# A nanobody against a Streptomyces DUF6415 protein

A phenylalanine on a helix otherwise rich in aspartate and glutamate is the most distinctive residue of this site. It belongs to the target, a DUF6415 family natural product biosynthesis protein from Streptomyces, of which the sequence here may be a single domain.

Target sequence: MRSVLERIKNWEPLDVEEVFDDLDTAIGDQTPPAAVTDTLVDRLRNHLKQLSDIAVADEQYPPTAEMLRLVVRGVPLREECVPADYQQAVGLARRLAFVTSYLVDELIEAHYIKEAE

Starting nanobody: EVQLVESGGGLVQAGGSLRLSCAASGFTFSLVAMGWYRQAPGKQRVVVASISFRGGPIYSNSVKGRFTISRDNAKNTVYLQMNSLKPEDTAVYYCAKSKRLFPSLDAEDYPYWGQGTQVTVSS

Structure prediction before any mutation:
Amino acid sequence: MRSVLERIKNWEPLDVEEVFDDLDTAIGDQTPPAAVTDTLVDRLRNHLKQLSDIAVADEQYPPTAEMLRLVVRGVPLREECVPADYQQAVGLARRLAFVTSYLVDELIEAHYIKEAE
Amino acid sequence: EVQLVESGGGLVQAGGSLRLSCAASGFTFSLVAMGWYRQAPGKQRVVVASISFRGGPIYSNSVKGRFTISRDNAKNTVYLQMNSLKPEDTAVYYCAKSKRLFPSLDAEDYPYWGQGTQVTVSS
């Protein structure tokens, strides 16, 4: 039961390491390159949607208030069009990544996400 | 039970170097940001360096270019290499654990810290 993400990972296309890599690309110590920024936005949208679905899926362990707030905050972000301007596109990627990262933090605290080995 | 044990402090002449270590246990080390605080006498505790779960560092302006934070996830250990030390660097240095994957310089983001190790830089 506490390993809902591990069961979902076995049946669903969530790749935790890919989520971590994309978060690091968007909000790590380097600005994402122009060549990958639009794709990064799309990937982060998908990650945020998948993680949001995981957060609300378990009837036995309903989402915390903070998880729910992050899920709701993520909806308009996932719907924003990718700006043509590079700096604005990076800004969108970073906003998506921070909400995604905070949701991941909450899911780790609730023991839904474990380190892959 | 989060445990953070600092070592490597001491007395050093200005211009010298020290390397601090922090052994961590009681949590999944590879899934959190780690940091180093310092507190000088009569001053507030401030974050001087922090490092993401993937090793991306940030530094306060006061230590940037002189200090290097690093981590070894296989050893559950975070390090602070301090070069070109100044008397102003004299403080108790604390290892700190965030609940977040990515670092900040906001001390309130680091609710767990160790006992500290004294660094004294003489002129």

All structures and outcomes below came from prediction, and none was checked by experiment. Residues are numbered sequentially along each chain, not by an antibody scheme.

In the starting model, that phenylalanine, the target's Phe20, lay against the binder's Leu31 in CDR1, Phe53 and Arg54 in CDR2, and Leu101 in CDR3. CDR3 also reached a second helical stretch carrying the target's Tyr102 and Asp105. In each round a script made substitutions in the best design so far, the parent, and the variant was compared with it.

## Around the target's Phe20 and Glu115

Round 1 put histidine in place of the binder's Phe53, which rested against the target's Phe20. The calculation strongly disfavored it. No reliable pose emerged, but the smaller, more polar ring was probably a poor partner for Phe20.

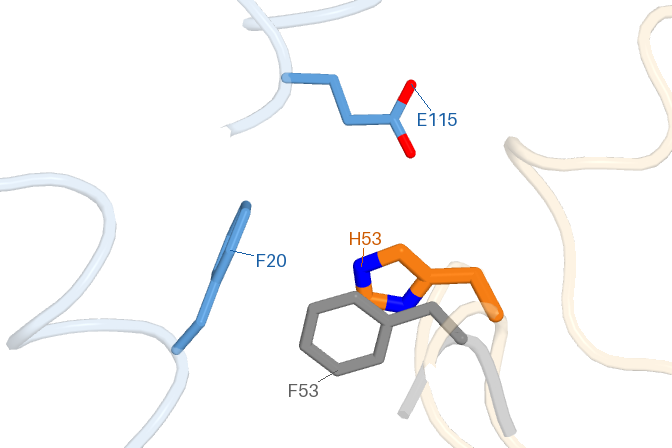
Histidine in place of Phe53 near the target's Phe20 and Glu115, with the old side chain gray, the new one orange and target residues blue. Here and below, any dashes link polar atoms that lie close in one sampled model; the discussion ignores those that don't recur across predictions.

Round 2 changed CDR1, with isoleucine in place of Thr28, which grazed the target's Glu115, and arginine in place of Ser30, which hydrogen-bonded to it. The variant came out about level, and the parent was kept. Ile28 leaned on Glu115, while Arg30 lay against it and formed salt bridges to it and to the target's Glu17. These ion pairs may have repaid only the cost of ordering and desolvating a long side chain.

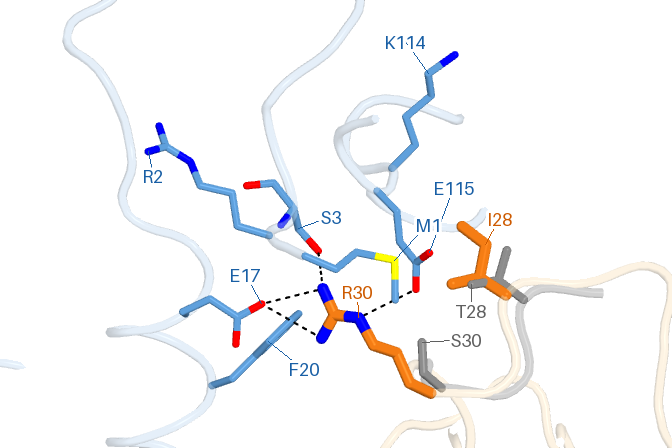
Isoleucine in place of Thr28 and arginine in place of Ser30, near the target's Glu17, Phe20 and Glu115.

## CDR3 and the adjoining loops

Round 3 placed phenylalanine in place of Leu105, a CDR3 residue with no persistent contact with the target. It came out ahead in the prediction and was carried forward. Phe105 had no persistent contact either, so the contacts did not explain the gain.

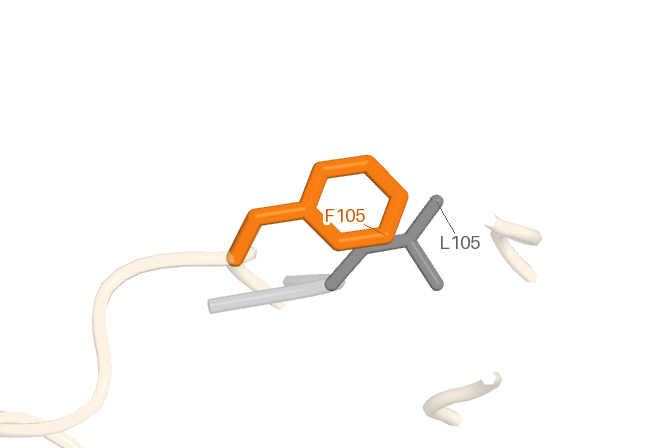
Phenylalanine in place of the binder's Leu105, with no target residue near enough to draw.

Round 4 combined valine in place of Gly56 in CDR2 with arginine in place of Leu101 in CDR3. The glycine had brushed the target's Asp29, while the leucine lay against the target's Phe20 and Val104 and made a backbone hydrogen bond to Asp105. The calculation favored the pair, which became the parent.

The pose shifted. Arg101 kept the backbone bond, lay along the target's Asp105 and Ile108, and formed salt bridges with Asp105, Glu109 and Glu115. Val56 settled on the target's Asp24, which also gained a hydrogen bond from the binder's Ser52 and a salt bridge from Arg54. The binder's Pro57 bonded backbone to backbone with Asp29. In exchange, the binder's Ser30, Leu31 and Arg100 lost their respective links to Glu115, Phe20 and Asp105. A cation among acids and a closer seating of CDR2 probably both helped, though their shares could not be separated.

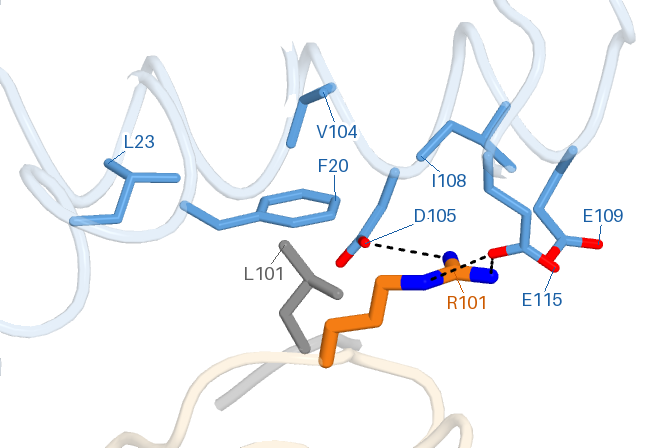
Arginine in place of Leu101, among the target's Phe20, Asp105, Ile108, Glu109 and Glu115.

Round 5 tried lysine in place of Tyr59, which rested on the target's Asp29, and histidine in place of Phe102, which nestled among the target's Phe20, Leu23, Asp24, Ile27 and Ser101. This variant fell far behind in the prediction. Lys59 made a salt bridge and a backbone hydrogen bond to Asp29, but the binder's framework Lys64 lost its own pairing there, and Ser52 released Asp24. His102 kept only Ile27 and Ser101. Hydrophobic packing seemed to have been lost, while one salt bridge merely replaced another.

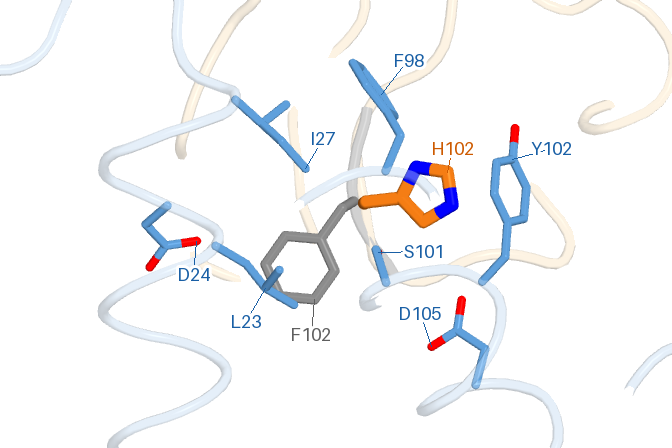
Histidine in place of Phe102, beside the target's Leu23, Asp24, Ile27 and Ser101.

Round 6 introduced aspartate in place of Leu31, which skimmed the target's Glu115, and glycine in place of Ser104, which lightly touched the target's Phe98 and Tyr102. The pair was disfavored by the calculation. Asp31 brought a negative charge close to Glu115, and Gly104 held no lasting contact. The binder's Arg100 switched from the target's Glu106 to Asp105, and the Ser52 bond and Lys64 packing were lost. Charge repulsion, a looser CDR3 or both could have been responsible.

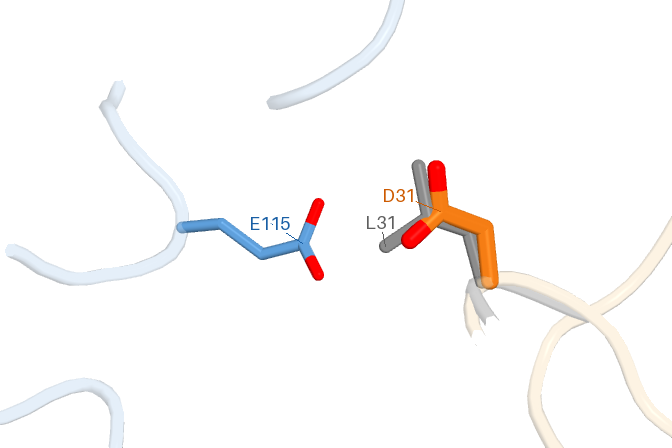
Aspartate in place of Leu31, next to the target's Glu115.

Round 7 put tyrosine in place of Phe53, still against the target's Phe20, and asparagine in place of Arg100, which lay on the target's Tyr102 and paired with Glu106. The prediction left it far behind the parent. With no dependable pose to inspect, an awkwardly buried hydroxyl and the removal of a positive charge were both plausible causes.

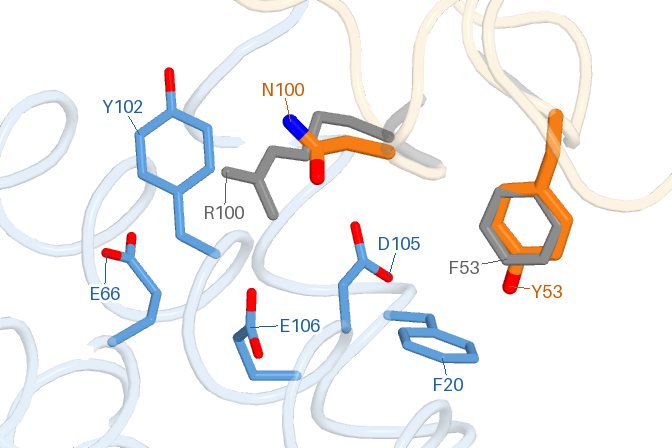
Tyrosine in place of Phe53 and asparagine in place of Arg100, with the target's Phe20, Tyr102 and Glu106.

Round 8 had serine in place of Arg101 and threonine in place of Asp109, both in CDR3. The arginine had engaged the target's Asp105, Ile108, Glu109 and Glu115, and the aspartate had hydrogen-bonded to the target's Tyr102. The variant came out behind. Ser101 kept the backbone bond to Asp105 and added another hydrogen bond there, but the salt bridges were gone, and Thr109 found no steady partner. Several CDR2 contacts also slipped. A short, neutral side chain probably could not serve this acidic cluster, although the lost bond to Tyr102 may have mattered too.

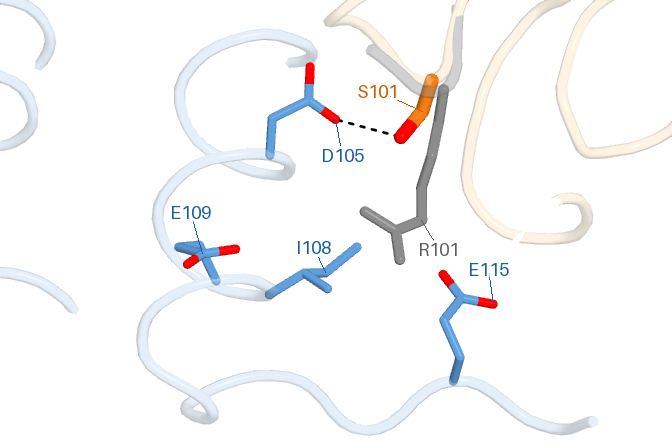
Serine in place of Arg101, facing the target's Asp105, Ile108, Glu109 and Glu115.

## Around the target's Ile27 and Phe98

Round 9 brought methionine in place of Ser52, the hydrogen-bond partner of the target's Asp24, and tyrosine in place of Pro103, which sat against the target's Ile27. The calculation favored this design, and it became the parent. Met52 took over the packing on Ile27, while Tyr103 reached the target's Phe98. The binder's Ser104 now lay against and hydrogen-bonded to the target's Tyr102, and Tyr59 gained a backbone bond to Asp29. The binder's Phe102 and Lys64 stopped packing against Asp24 and Asp29, respectively. Together the substitutions probably covered more nonpolar surface.

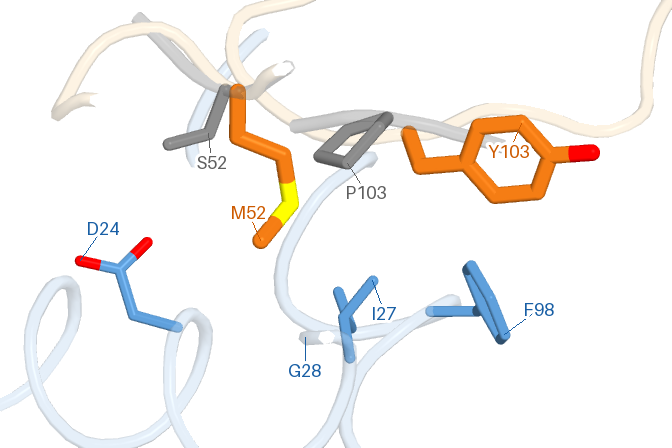
Methionine in place of Ser52 and tyrosine in place of Pro103, with the target's Asp24, Ile27, Gly28 and Phe98.

Round 10 put arginine in place of Pro57, whose backbone bonded to the target's Asp29, and lysine in place of Arg101, which then contacted the target's Asp105, Ile108 and Glu115. The pair was heavily disfavored. Arg57 only grazed the target's Gly28 and Asp29, and the binder's Met52, Ile58 and Lys64 lost contacts in that region. Lys101 retained the backbone bond and the Glu115 salt bridge, but not the packing or the Asp105 salt bridge. New contacts elsewhere did not compensate. Proline may have held CDR2 in shape, and charge alone may not have replaced arginine's broad guanidinium group.

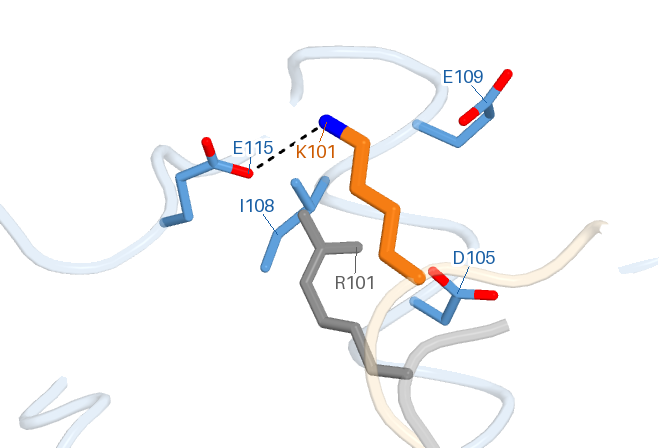
Lysine in place of Arg101 near the target's Asp105, Ile108 and Glu115, with the old binder laid onto the new pose.

Round 11 tried phenylalanine in place of Arg100, partner to the target's Tyr102 and Glu106, and tryptophan in place of Phe105, which by now rested on the target's Phe98. It came out far behind in the prediction. Phe100 scarcely reached the target's Tyr102 and Asp105, Trp105 had no stable contact, and the binder's Ser104 and Asp109 both let go of Tyr102. The new rings seemed to have unseated this side of CDR3.

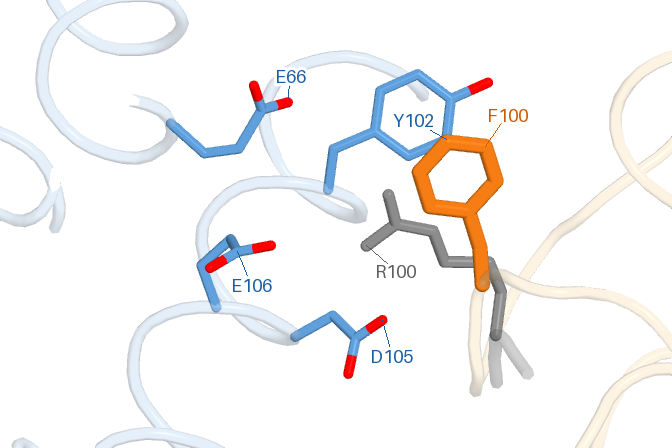
Phenylalanine in place of Arg100, near the target's Glu66, Tyr102, Asp105 and Glu106.

## The acidic helices and their neighbors

Round 12 made a single substitution, lysine in place of Arg54, which lay on the target's Phe20 and bridged Glu17, Asp21 and Asp24. The calculation disfavored it. Lys54 still paired with Glu17 and Asp21 but lost Asp24 and Phe20. Since the charge was unchanged, the difference probably lay in arginine's flat guanidinium, which can span several carboxylates and lie against a ring.

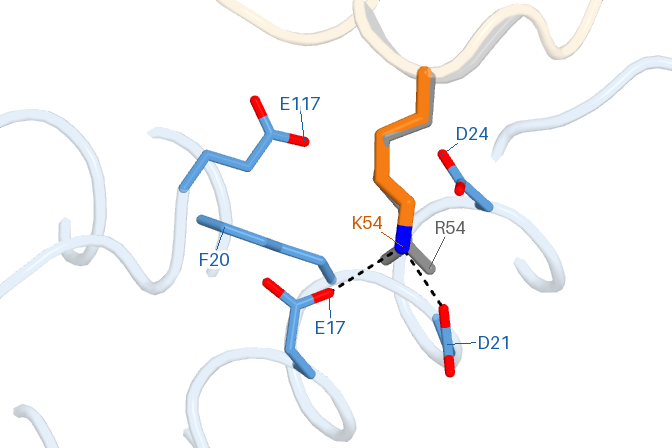
Lysine in place of Arg54, beside the target's Glu17, Phe20, Asp21 and Asp24.

Round 13 set asparagine in place of Met52, which covered the target's Ile27, and histidine in place of Arg100, which met the target's Tyr102 and Glu106. The variant trailed the parent by a wide margin in the prediction. Its pose was uncertain, but a polar amide would be expected to suit Ile27 poorly, and a mostly neutral histidine to pair weakly with Glu106.

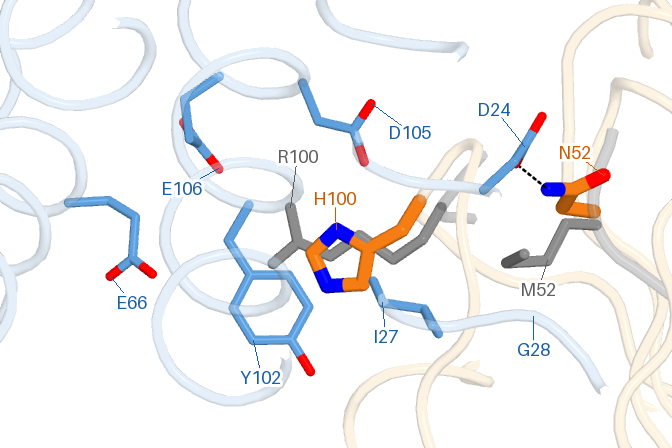
Asparagine in place of Met52 and histidine in place of Arg100, with the target's Ile27, Tyr102 and Glu106.

Round 14 repeated lysine in place of Arg54, at the target's Phe20 and its flanking acids, and added tyrosine in place of Arg101, at the target's Asp105, Ile108 and Glu115. This was strongly disfavored, and the binder could not be placed reliably. Lys54 alone had cost less, which suggested that Tyr101 added to the damage, perhaps by leaving those acids without a countercharge.

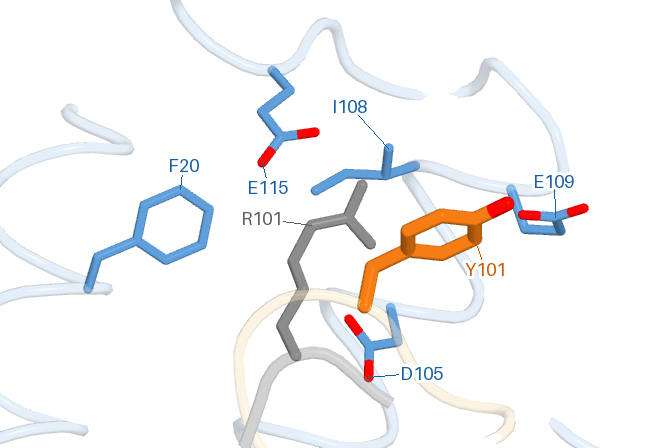
Tyrosine in place of Arg101 near the target's Asp105, Ile108 and Glu115, with the variant laid onto the parent's pose.

Round 15 paired tyrosine in place of that same Arg54 with glutamate in place of Phe102, which sat among the target's Phe20, Leu23, Ile27 and Ser101. The prediction put it far behind and gave no trustworthy pose. Removing a cation while pushing a carboxylate into a nonpolar patch ringed by acids probably harmed both charge pairing and packing.

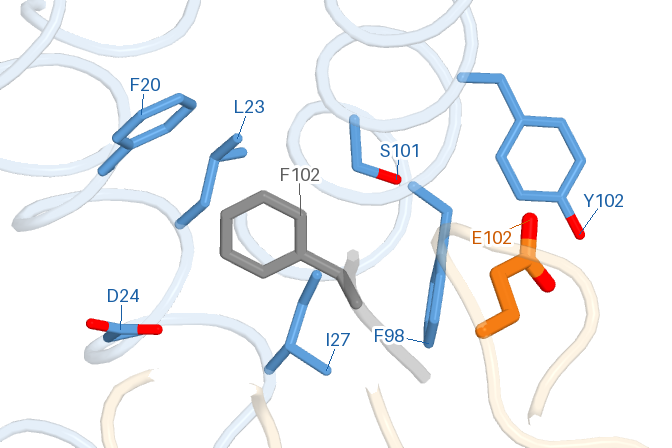
Glutamate in place of Phe102 near the target's Phe20, Leu23, Ile27 and Ser101, with the variant laid onto the parent's pose.

Round 16 placed arginine in place of Met52, on the target's Ile27, and glutamate in place of Tyr59, which lay on and made a backbone bond to the target's Asp29. The calculation disfavored it sharply, and no pose was convincing. Glu59 may have repelled Asp29, and Arg52 may have fitted badly against a hydrophobic side chain.

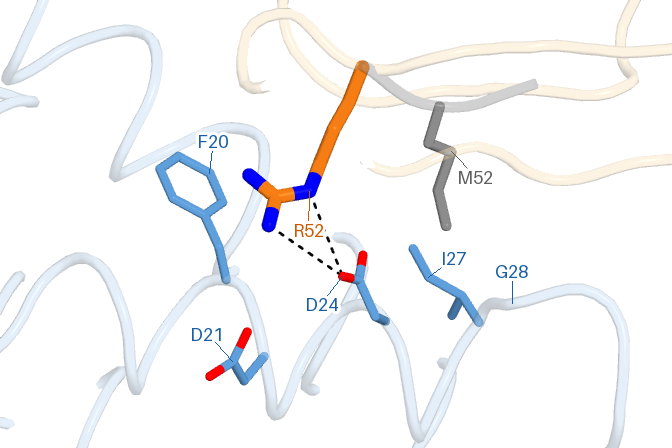
Arginine in place of Met52, near the target's Phe20, Asp24 and Ile27.

Round 17 combined asparagine in place of Met52 with phenylalanine in place of Arg100, again altering the partners of the target's Ile27, Tyr102 and Glu106. It came out far behind, without a well-defined pose. Lost nonpolar packing and lost charge were likely reasons, though neither substitution was ever tested alone.

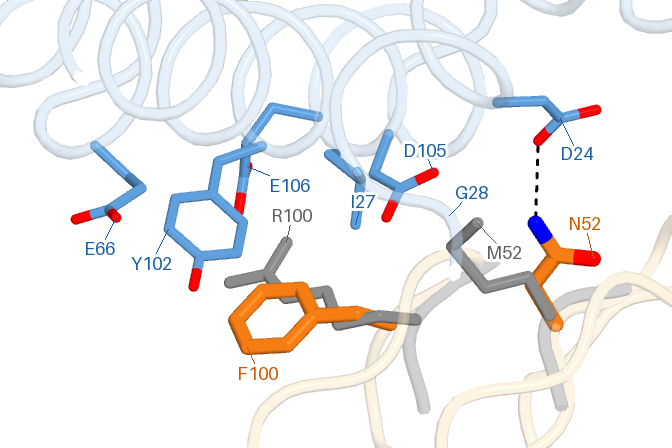
Asparagine in place of Met52 and phenylalanine in place of Arg100, with the target's Ile27, Tyr102 and Glu106.

## The whole interface

The best design was the parent from round 9, which stood far ahead of the start in the prediction and had a confidently modelled interface. It carried Met52, Val56, Arg101, Tyr103 and Phe105.

Its sequence: EVQLVESGGGLVQAGGSLRLSCAASGFTFSLVAMGWYRQAPGKQRVVVASIMFRGVPIYSNSVKGRFTISRDNAKNTVYLQMNSLKPEDTAVYYCAKSKRRFYSFDAEDYPYWGQGTQVTVSS

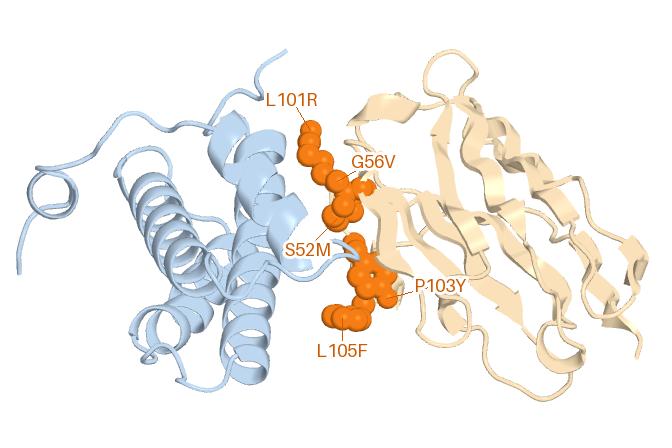
The final complex, with the target pale blue, the binder pale orange and side chains that differ from the start as orange spheres.

The predictions favored a hydrophobic center flanked by arginines. In the center, the binder's Phe53 and Phe102 met the target's Phe20, with Phe102 extending to Leu23 and Ile27. The binder's Met52 also covered Ile27, and its Tyr103 and Phe105 lay on the target's Phe98. On the flanks, the binder's Arg54 paired with the target's Glu17, Asp21 and Asp24, Arg101 with Asp105 and Glu115, and Arg100 with Glu106. The binder's Val56 through Tyr59, with Lys64, followed the target from Asp24 to the loop at Asp29, while its Ser104 and Asp109 hydrogen-bonded to the target's Tyr102.

Single substitutions supported phenylalanine over histidine at binder position 53, arginine over lysine at 54, and phenylalanine over leucine at 105. The other preferences rested on pairs and were less certain. With that caveat, the predictions argued against polar or charged residues at binder position 102, asparagine or arginine at 52, acids facing the target's Asp29 or Glu115, and replacing Pro57 or any of the interface arginines.